# Editing a minibinder against a bacterial DUF3850 protein

The binder covers a patch of β-strands on a bacterial DUF3850 domain-containing protein, where aromatic and aliphatic side chains are bordered by a helix and by loops bearing polar and charged groups.

Target sequence: MIHQLKVLPDYYQAVIDRRKTFEIRKNDRDFQVGDLVILKEFDGAEFTKRNAKAQITYICDYAQSEDYVVFSIKLIEIGSGRECQNVLT

Starting minibinder, 93 residues: QNYEKIEKSRKKFIAYLEKLLKELEEERKKAKKGSEEAAELKDAISYLKALIAFLKNHPGASAEEIKLTALGGMPEILAKMGLPEEIYAFFSQ

In silico complex, binder last:
Amino acid sequence: MIHQLKVLPDYYQAVIDRRKTFEIRKNDRDFQVGDLVILKEFDGAEFTKRNAKAQITYICDYAQSEDYVVFSIKLIEIGSGRECQNVLT
Amino acid sequence: QNYEKIEKSRKKFIAYLEKLLKELEEERKKAKKGSEEAAELKDAISYLKALIAFLKNHPGASAEEIKLTALGGMPEILAKMGLPEEIYAFFSQ
């Protein structure tokens, strides 16, 4: 499953710098370990065209009964939506 | 040494969040069922539970990681209540 998530610029930068590896997100979809996440930089008004691909590596079971979920990601690929290259891990 | 300061701040922050959670749960009981206020409180309560779970289950997280995780997905109602300022206060040395 592939999910698309909006990320504000400061937090987008933290993810691609590998300073931010956890997400707390509203559980409005079926997040599962192994799923891909496309992080789309959004400045609050517009998408900036920066995208990153990550994989969910861990989900906190405790939060699954709530409206929010905690999961961790591992960065796979950084790029624009037109041309992205896989980053082998 | 440094991990001891972070661990102390993390435990204090968890206690702060648990108190805030109880206060919001009481406010939700007072809110009119089906109102926008009740929905916003429910959302904030759920976020706080997830944040507390993160903190309890990841004791090795750095102060920067805690701040980035907590700030990166915070509901607007909690931001307006001053939670970001509290996060900076707990993890500023």
């Amino acid at each position: 499953m592939i999910h698309q998530l909006k990320v504000l610029p400061d937090y987008y930068q933290a993810v691609i710098d590998r300073r931010k590896t956890f997400e707390i997100r509203k559980n409005d979809r079926d997040f599962q370990v192994g799923d891909l996440v496309i992080l789309k930089e959004f400045d609050g008004a517009e998408f900036t065209k920066r995208n990153a691909k990550a994989q969910i590596t861990y989900i906190c079971d405790y939060a699954q009964s709530e409206d929010y979920v905690v999961f961790s990601i591992k960065l796979i690929e950084i790029g624009s939506g037109r041309e992205c290259q896989n980053v082998l891990t | 040494q440094n991990y001891e300061k972070i661990e102390k701040s993390r435990k204090k922050f968890i206690a702060y969040l648990e108190k805030l959670l109880k206060e919001l749960e009481e406010e939700r009981k007072k809110a009119k069922k089906g109102s926008e206020e009740a929905a916003e409180l429910k959302d904030a309560i759920s976020y706080l539970k997830a944040l507390i779970a993160f903190l309890k289950n990841h004791p090795g997280a750095s102060a920067e990681e805690i701040k980035l995780t907590a700030l990166g997905g915070m509901p607007e109602i909690l931001a307006k209540m001053g939670l970001p300022e509290e996060i900076y206060a707990f993890f500023s040395q």

Binder helix 2 lies across target I24, Y62 and Y68, while helix 3 runs past target Y11, R19 and T21. The structures and binding effects described here, however plausible, are computed rather than measured. Every edit is made to the binder, and each variant is built from and compared with the reference, the best design so far.

## H58F and L68D

Problem: Are H58F and L68D together predicted to weaken the interaction?

Solution: Yes, the modelled interaction weakens. In the binder's loop, F58 keeps histidine's contacts with target F22 and Y58. On helix 3, D68 forms a salt bridge with target R19 but loses leucine's packing against target Y11 and A14. That loss may be the cost, though this pair does not isolate it.

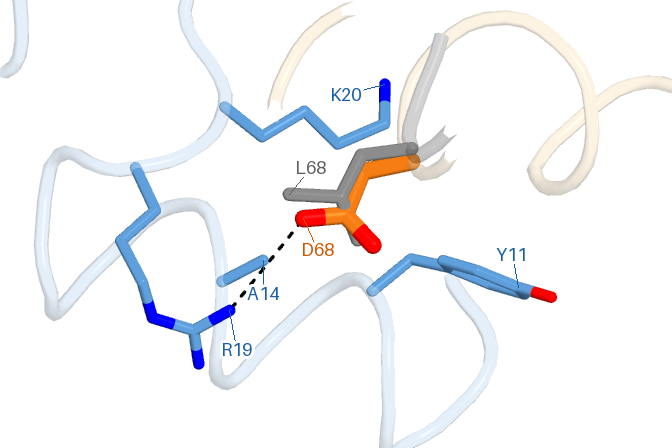
L68D beside target Y11, A14, R19 and K20, with the old side chain gray, the new one orange and target residues blue. Dashes in these pictures mark polar contacts in a single prediction; the text counts only contacts that most of the models share.

## A50E

Problem: Is A50E predicted to help or hurt?

Solution: It hurts predicted binding greatly. A50, on helix 2, rests against target Y68, and with glutamate no reliable bound arrangement emerges. A long, charged side chain probably cannot fit there.

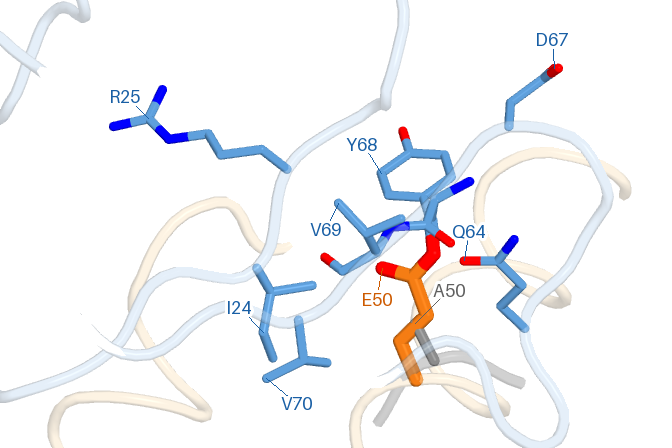
A50E near target I24, Y68 and V70.

## E64L and L71I

Problem: Classify predicted binding with E64L and L71I as increased, decreased or unchanged.

Solution: Sharply decreased. On helix 3 of the reference, E64 pairs with target R19 and L71 lies against target Y11. The variant cannot be placed confidently. Losing the charge pair, introducing a β-branched residue into the helix, or both could be responsible.

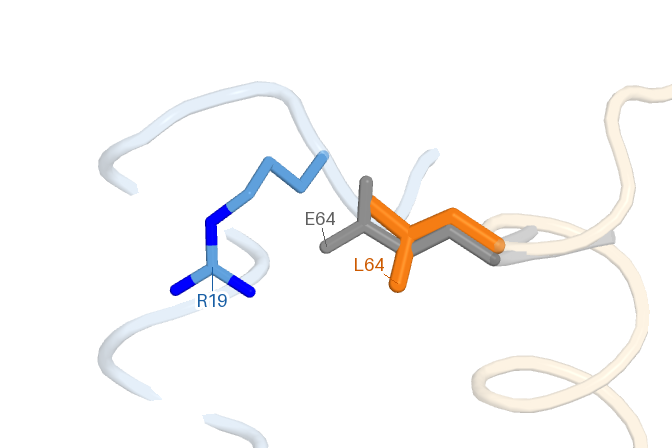
E64L beside target R19.

## K49Y and H58W

Problem: Would one expect the K49Y, H58W variant to bind less well than the reference?

Solution: No, comparable binding is expected. K49, on helix 2, has no consistent partner, whereas tyrosine reaches target Q64 and S65. W58 adds target C60 and V70 to histidine's contacts, while binder L68 loses its backbone hydrogen bond to target K20. The extra packing brings no net gain, and neither edit is kept.

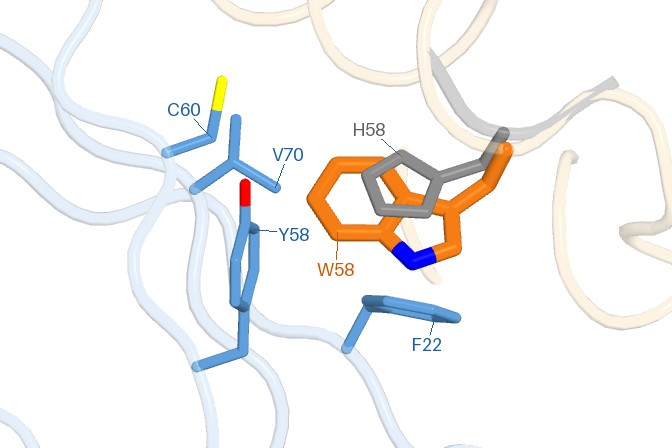
H58W among target F22, Y58, C60 and V70.

## T69K and P75K

Problem: Do T69K and P75K weaken the modelled interaction?

Solution: Yes, severely. T69, on helix 3, sits against target F22 and I24, and the binder's loop residue P75 grazes target Y68. The variant has no dependable pose. Burying lysine against nonpolar residues is a plausible cause, though removing proline may also matter.

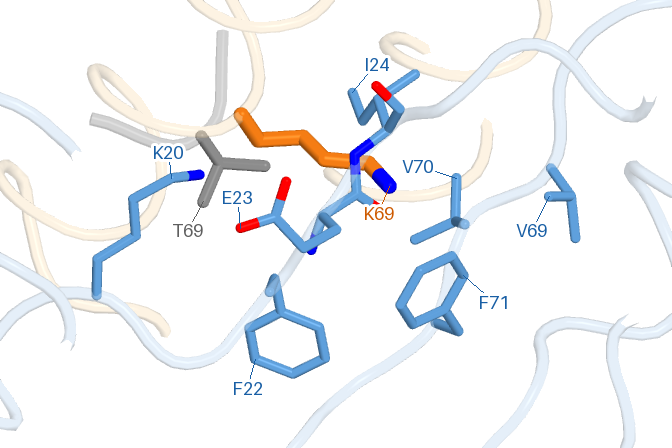
T69K near target F22 and I24, with the variant laid onto the reference's pose.

## K42R and E65H

Problem: Are K42R and E65H expected to help or hurt?

Solution: They hurt. On helix 2, R42 fails to keep lysine's salt bridge to target D67. On helix 3, H65 retains glutamate's contacts with target T21 and F22 and adds a hydrogen bond to that threonine's backbone. These contacts do not settle which edit is costly.

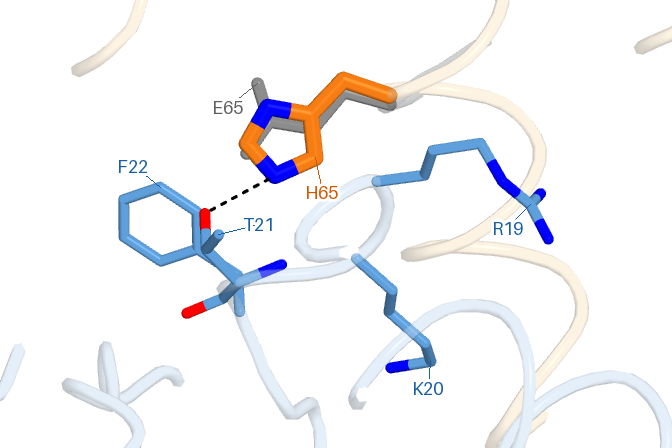
E65H beside target R19, K20, T21 and F22.

## E65N

Problem: Classify the computed effect of E65N on binding as increased, decreased or unchanged.

Solution: Increased. Asparagine keeps the hydrogen bond to target T21 and the packing against target F22, and also bonds to the threonine's backbone. An amide can donate hydrogen bonds as well as accept them, which probably suits this loop better than a carboxylate. Binder L68 loses its backbone bond to target K20. E65N enters the reference.

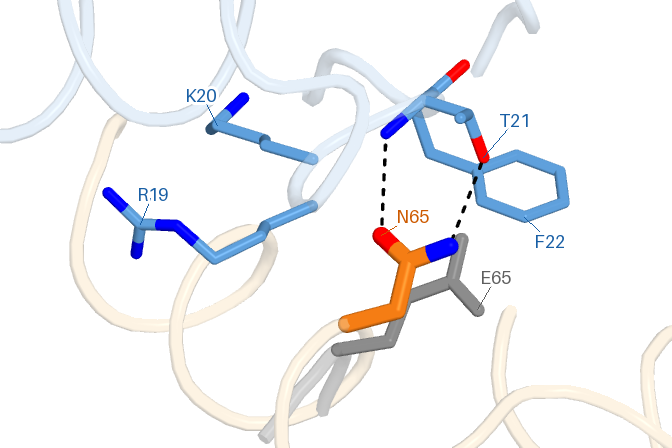
E65N beside target R19, K20, T21 and F22.

## L68D

Problem: Is weaker binding expected from L68D alone?

Solution: Yes, far weaker binding is predicted. Leucine nestles among target Y11, A14, R19 and K20, and aspartate leaves the binder's placement uncertain. Despite the nearby positive charges, this site appears to need a nonpolar side chain.

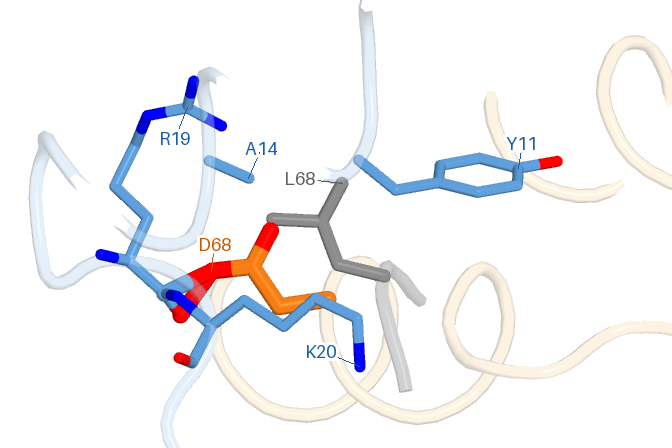
L68D among target Y11, A14, R19 and K20.

## Y47I

Problem: Is Y47I predicted to weaken the interaction?

Solution: Yes, greatly. Y47, on helix 2, lies against target I24 and Y68, and isoleucine yields no trustworthy complex. It is hydrophobic but probably lacks the ring's reach and flat face.

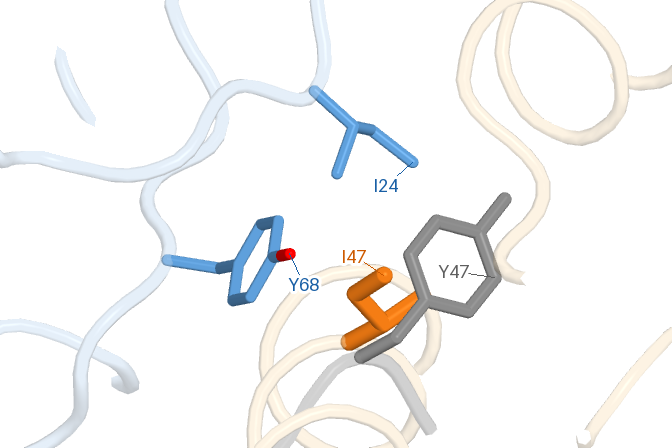
Y47I beside target I24 and Y68.

## L68D and G72I

Problem: Do L68D and G72I help or hurt predicted binding?

Solution: They hurt badly. Leucine is again removed from its site by target Y11 and A14, while G72, which only brushes target Y11 from helix 3, gains bulk. No convincing pose results. L68D alone is similarly damaging, so G72I offers no evident rescue, and its own effect is unknown.

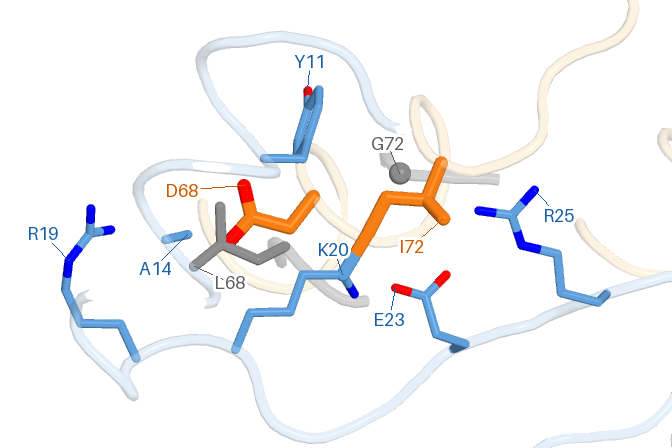
L68D and G72I near target Y11, A14, R19, K20, E23 and R25.

## H58F

Problem: Classify predicted binding with H58F alone as increased, decreased or unchanged.

Solution: Increased. Histidine touches target F22 and Y58, whereas phenylalanine settles against target F22 and C60. A nonpolar ring of moderate size plausibly suits these strand residues. The result also points to L68D as the liability when the two were paired. H58F joins E65N in the reference.

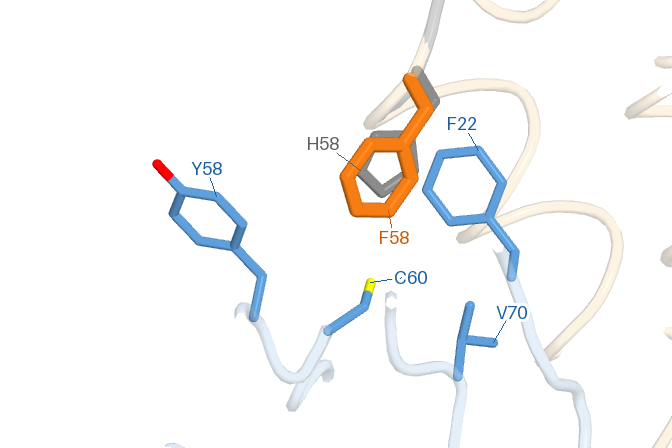
H58F among target F22, Y58, C60 and V70.

## A50S and E64R

Problem: Would one expect the A50S, E64R variant to bind less well than the reference?

Solution: Yes, much weaker binding is expected. A50 lightly touches target I24, S65, Y68 and V70, and serine adds a hydrogen bond to that tyrosine's backbone. R64 replaces the salt bridge to target R19 with a like charge close by. Repulsion is a likely cause, although a hydroxyl in cramped surroundings could contribute.

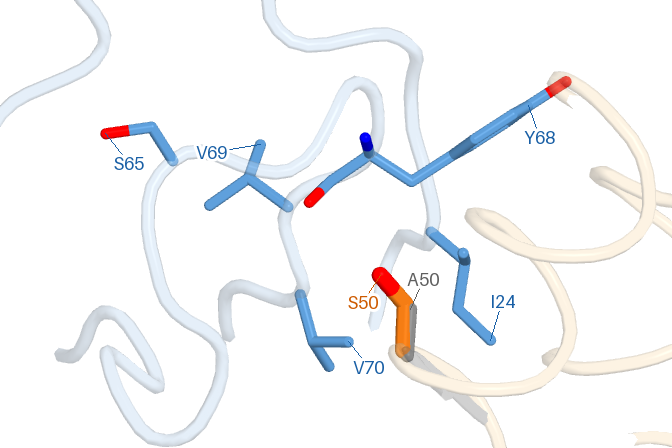
A50S among target I24, S65, Y68 and V70.

## G73A

Problem: Does G73A weaken the computed interaction?

Solution: No, it is essentially unaffected. At this binder loop position, glycine and alanine both merely skim target I24 and Y68, so the methyl group seems to add little. The reference keeps glycine.

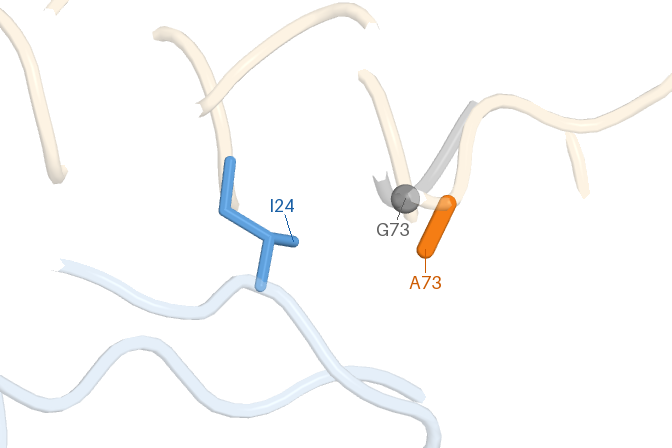
G73A beside target I24.

## K42L

Problem: Is K42L predicted to help or hurt?

Solution: Neither. Leucine gives up the salt bridge to target D67 and finds no lasting partner, while binder N65 gains contact with target K20. The bridge appears dispensable, so its loss alone is a poor explanation for the K42R, E65H result. Lysine stays.

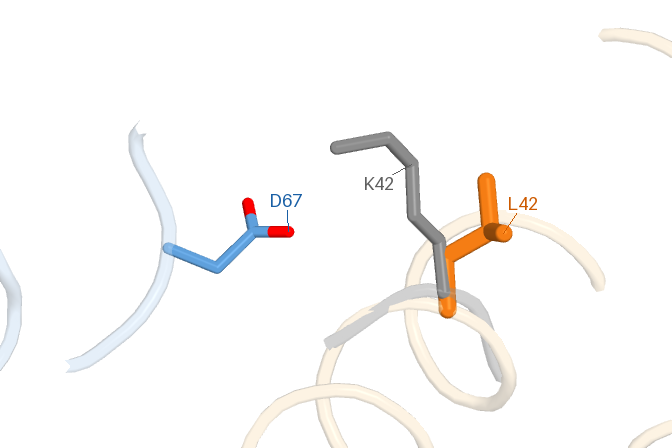
K42L beside target D67.

## N65Q

Problem: Classify modelled binding with N65Q as increased, decreased or unchanged.

Solution: Essentially unchanged. Glutamine preserves asparagine's hydrogen bonds to target T21 and its contact with target F22, and also reaches the backbone of target R19. Either amide seems to serve, and asparagine stays.

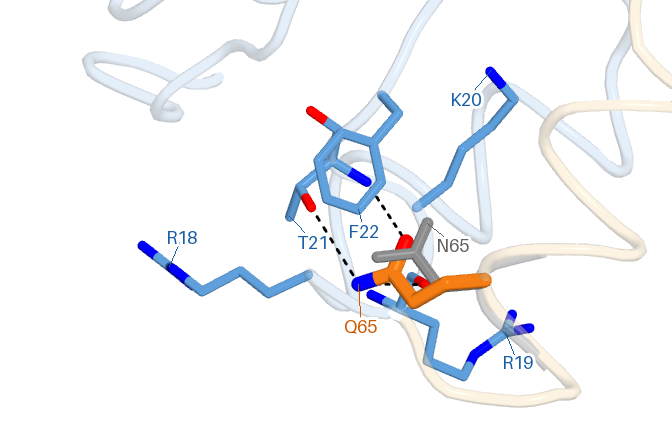
N65Q near target R19, T21 and F22.

## D43F and S46M

Problem: Is the D43F, S46M variant expected to bind less well than the reference?

Solution: Yes, weaker binding is predicted. Both sit on helix 2. F43 touches target K26 and Y68 but loses aspartate's salt bridge to the first and hydrogen bond to the second. M46 lies against target E66 and D67, without serine's hydrogen bonds to target S65 and D67. Packing apparently cannot replace these polar contacts, though neither edit is isolated.

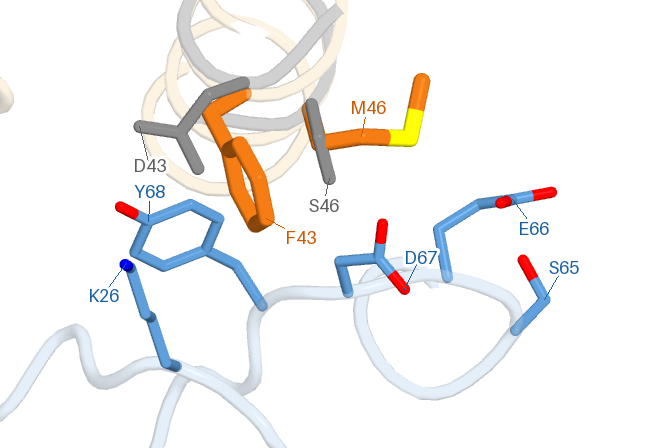
D43F and S46M near target K26, S65, E66, D67 and Y68.

## Y47L

Problem: Is Y47L expected to weaken the interaction?

Solution: Yes, drastically. Without tyrosine against target I24 and Y68, the binder again has no well-defined position. Leucine favors helices more than isoleucine does yet fares similarly, suggesting that the loss of tyrosine itself is what matters.

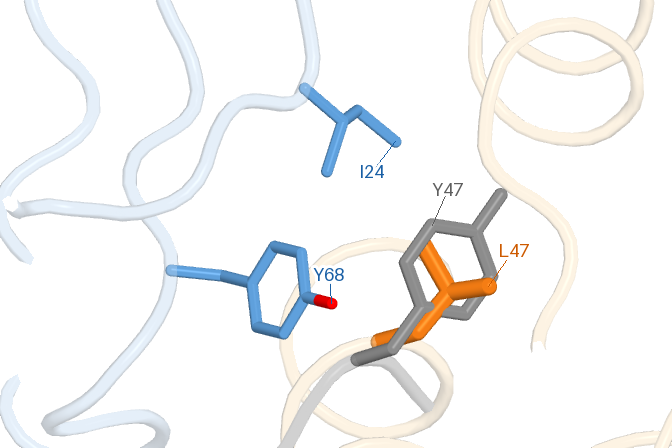
Y47L beside target I24 and Y68, with the variant laid onto the reference's pose.

## N65T

Problem: Does N65T help or hurt computed binding?

Solution: It hurts. Threonine still touches target F22 but loses the hydrogen bonds to target T21, probably because it is too short. Binder L68 regains its backbone bond to target K20 and binder A53 meets target A63, without making up the difference.

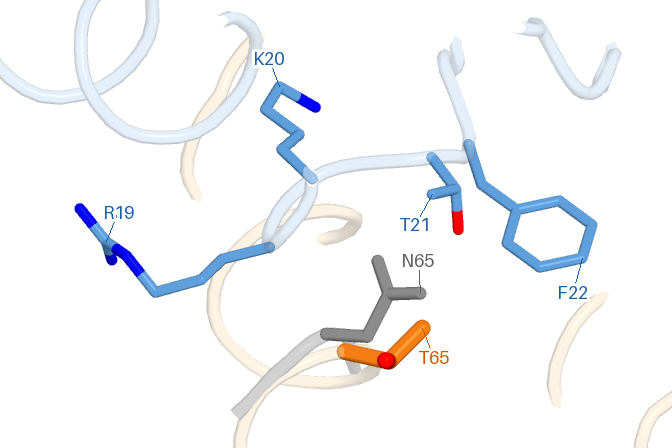
N65T beside target R19, K20, T21 and F22.

## S46G and A61Q

Problem: Classify predicted binding with S46G and A61Q as increased, decreased or unchanged.

Solution: Increased. G46 keeps the backbone hydrogen bond to target S65 but sheds serine's contacts with target D67 and Y68. In the binder's loop, Q61 rests against target F22, which alanine scarcely reached and binder N65 now leaves. The new packing or the extra room at position 46 may help, but the contacts cannot assign the credit. Both edits are kept.

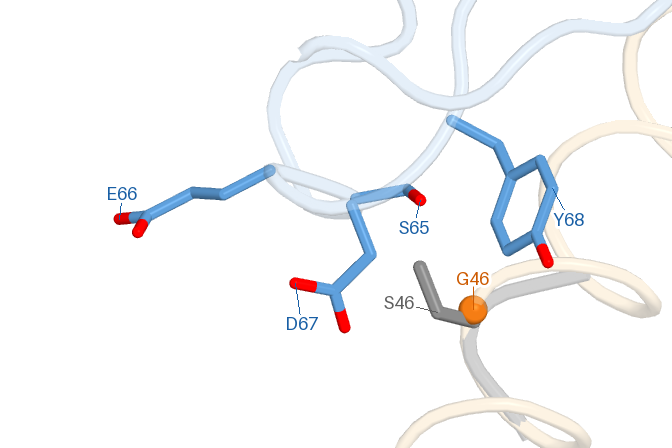
S46G beside target S65, E66, D67 and Y68.

## The design with S46G, H58F, A61Q and E65N

This last variant is the best overall, and is predicted to bind far better than the starting design.

Final sequence: QNYEKIEKSRKKFIAYLEKLLKELEEERKKAKKGSEEAAELKDAIGYLKALIAFLKNFPGQSAENIKLTALGGMPEILAKMGLPEEIYAFFSQ

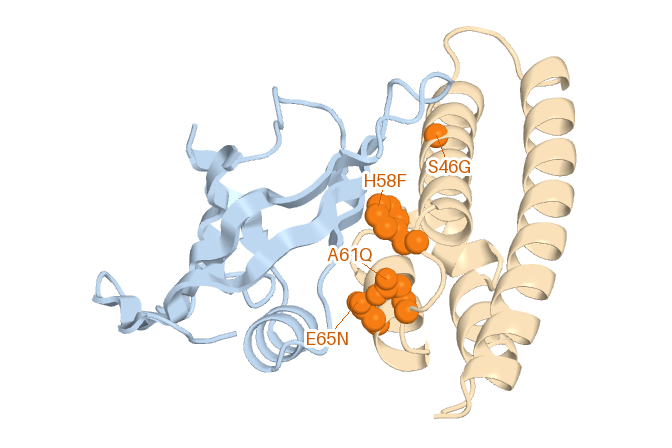
The final complex, with the target pale blue, the binder pale orange and side chains that differ from the start as orange spheres.

## What this target wants from a binder

The predictions favor nonpolar packing across the target's strands: binder Y47 against target I24 and Y68, a small alanine at binder position 50, and binder F58 against target F22 and C60. Binder L51, F54 and T69 cover the same surface, though none is tested alone. Beside it, binder L68 fills the site by target Y11 and A14.

Around this core, they favor matched polar groups, most clearly an amide at binder position 65 for target T21. Binder D43 opposite target K26 and binder E64 opposite target R19 also look worth keeping, as does the combination of G46 and Q61 in the binder, although that evidence comes from paired edits. Binder positions 42 and 73 tolerate the single edits tried.

The predictions argue against acids at binder positions 50 and 68, aliphatic replacements for Y47, and threonine at 65. Less certainly, they disfavor positive charge at binder positions 64 and 69 and bulky nonpolar residues at 43 and 46.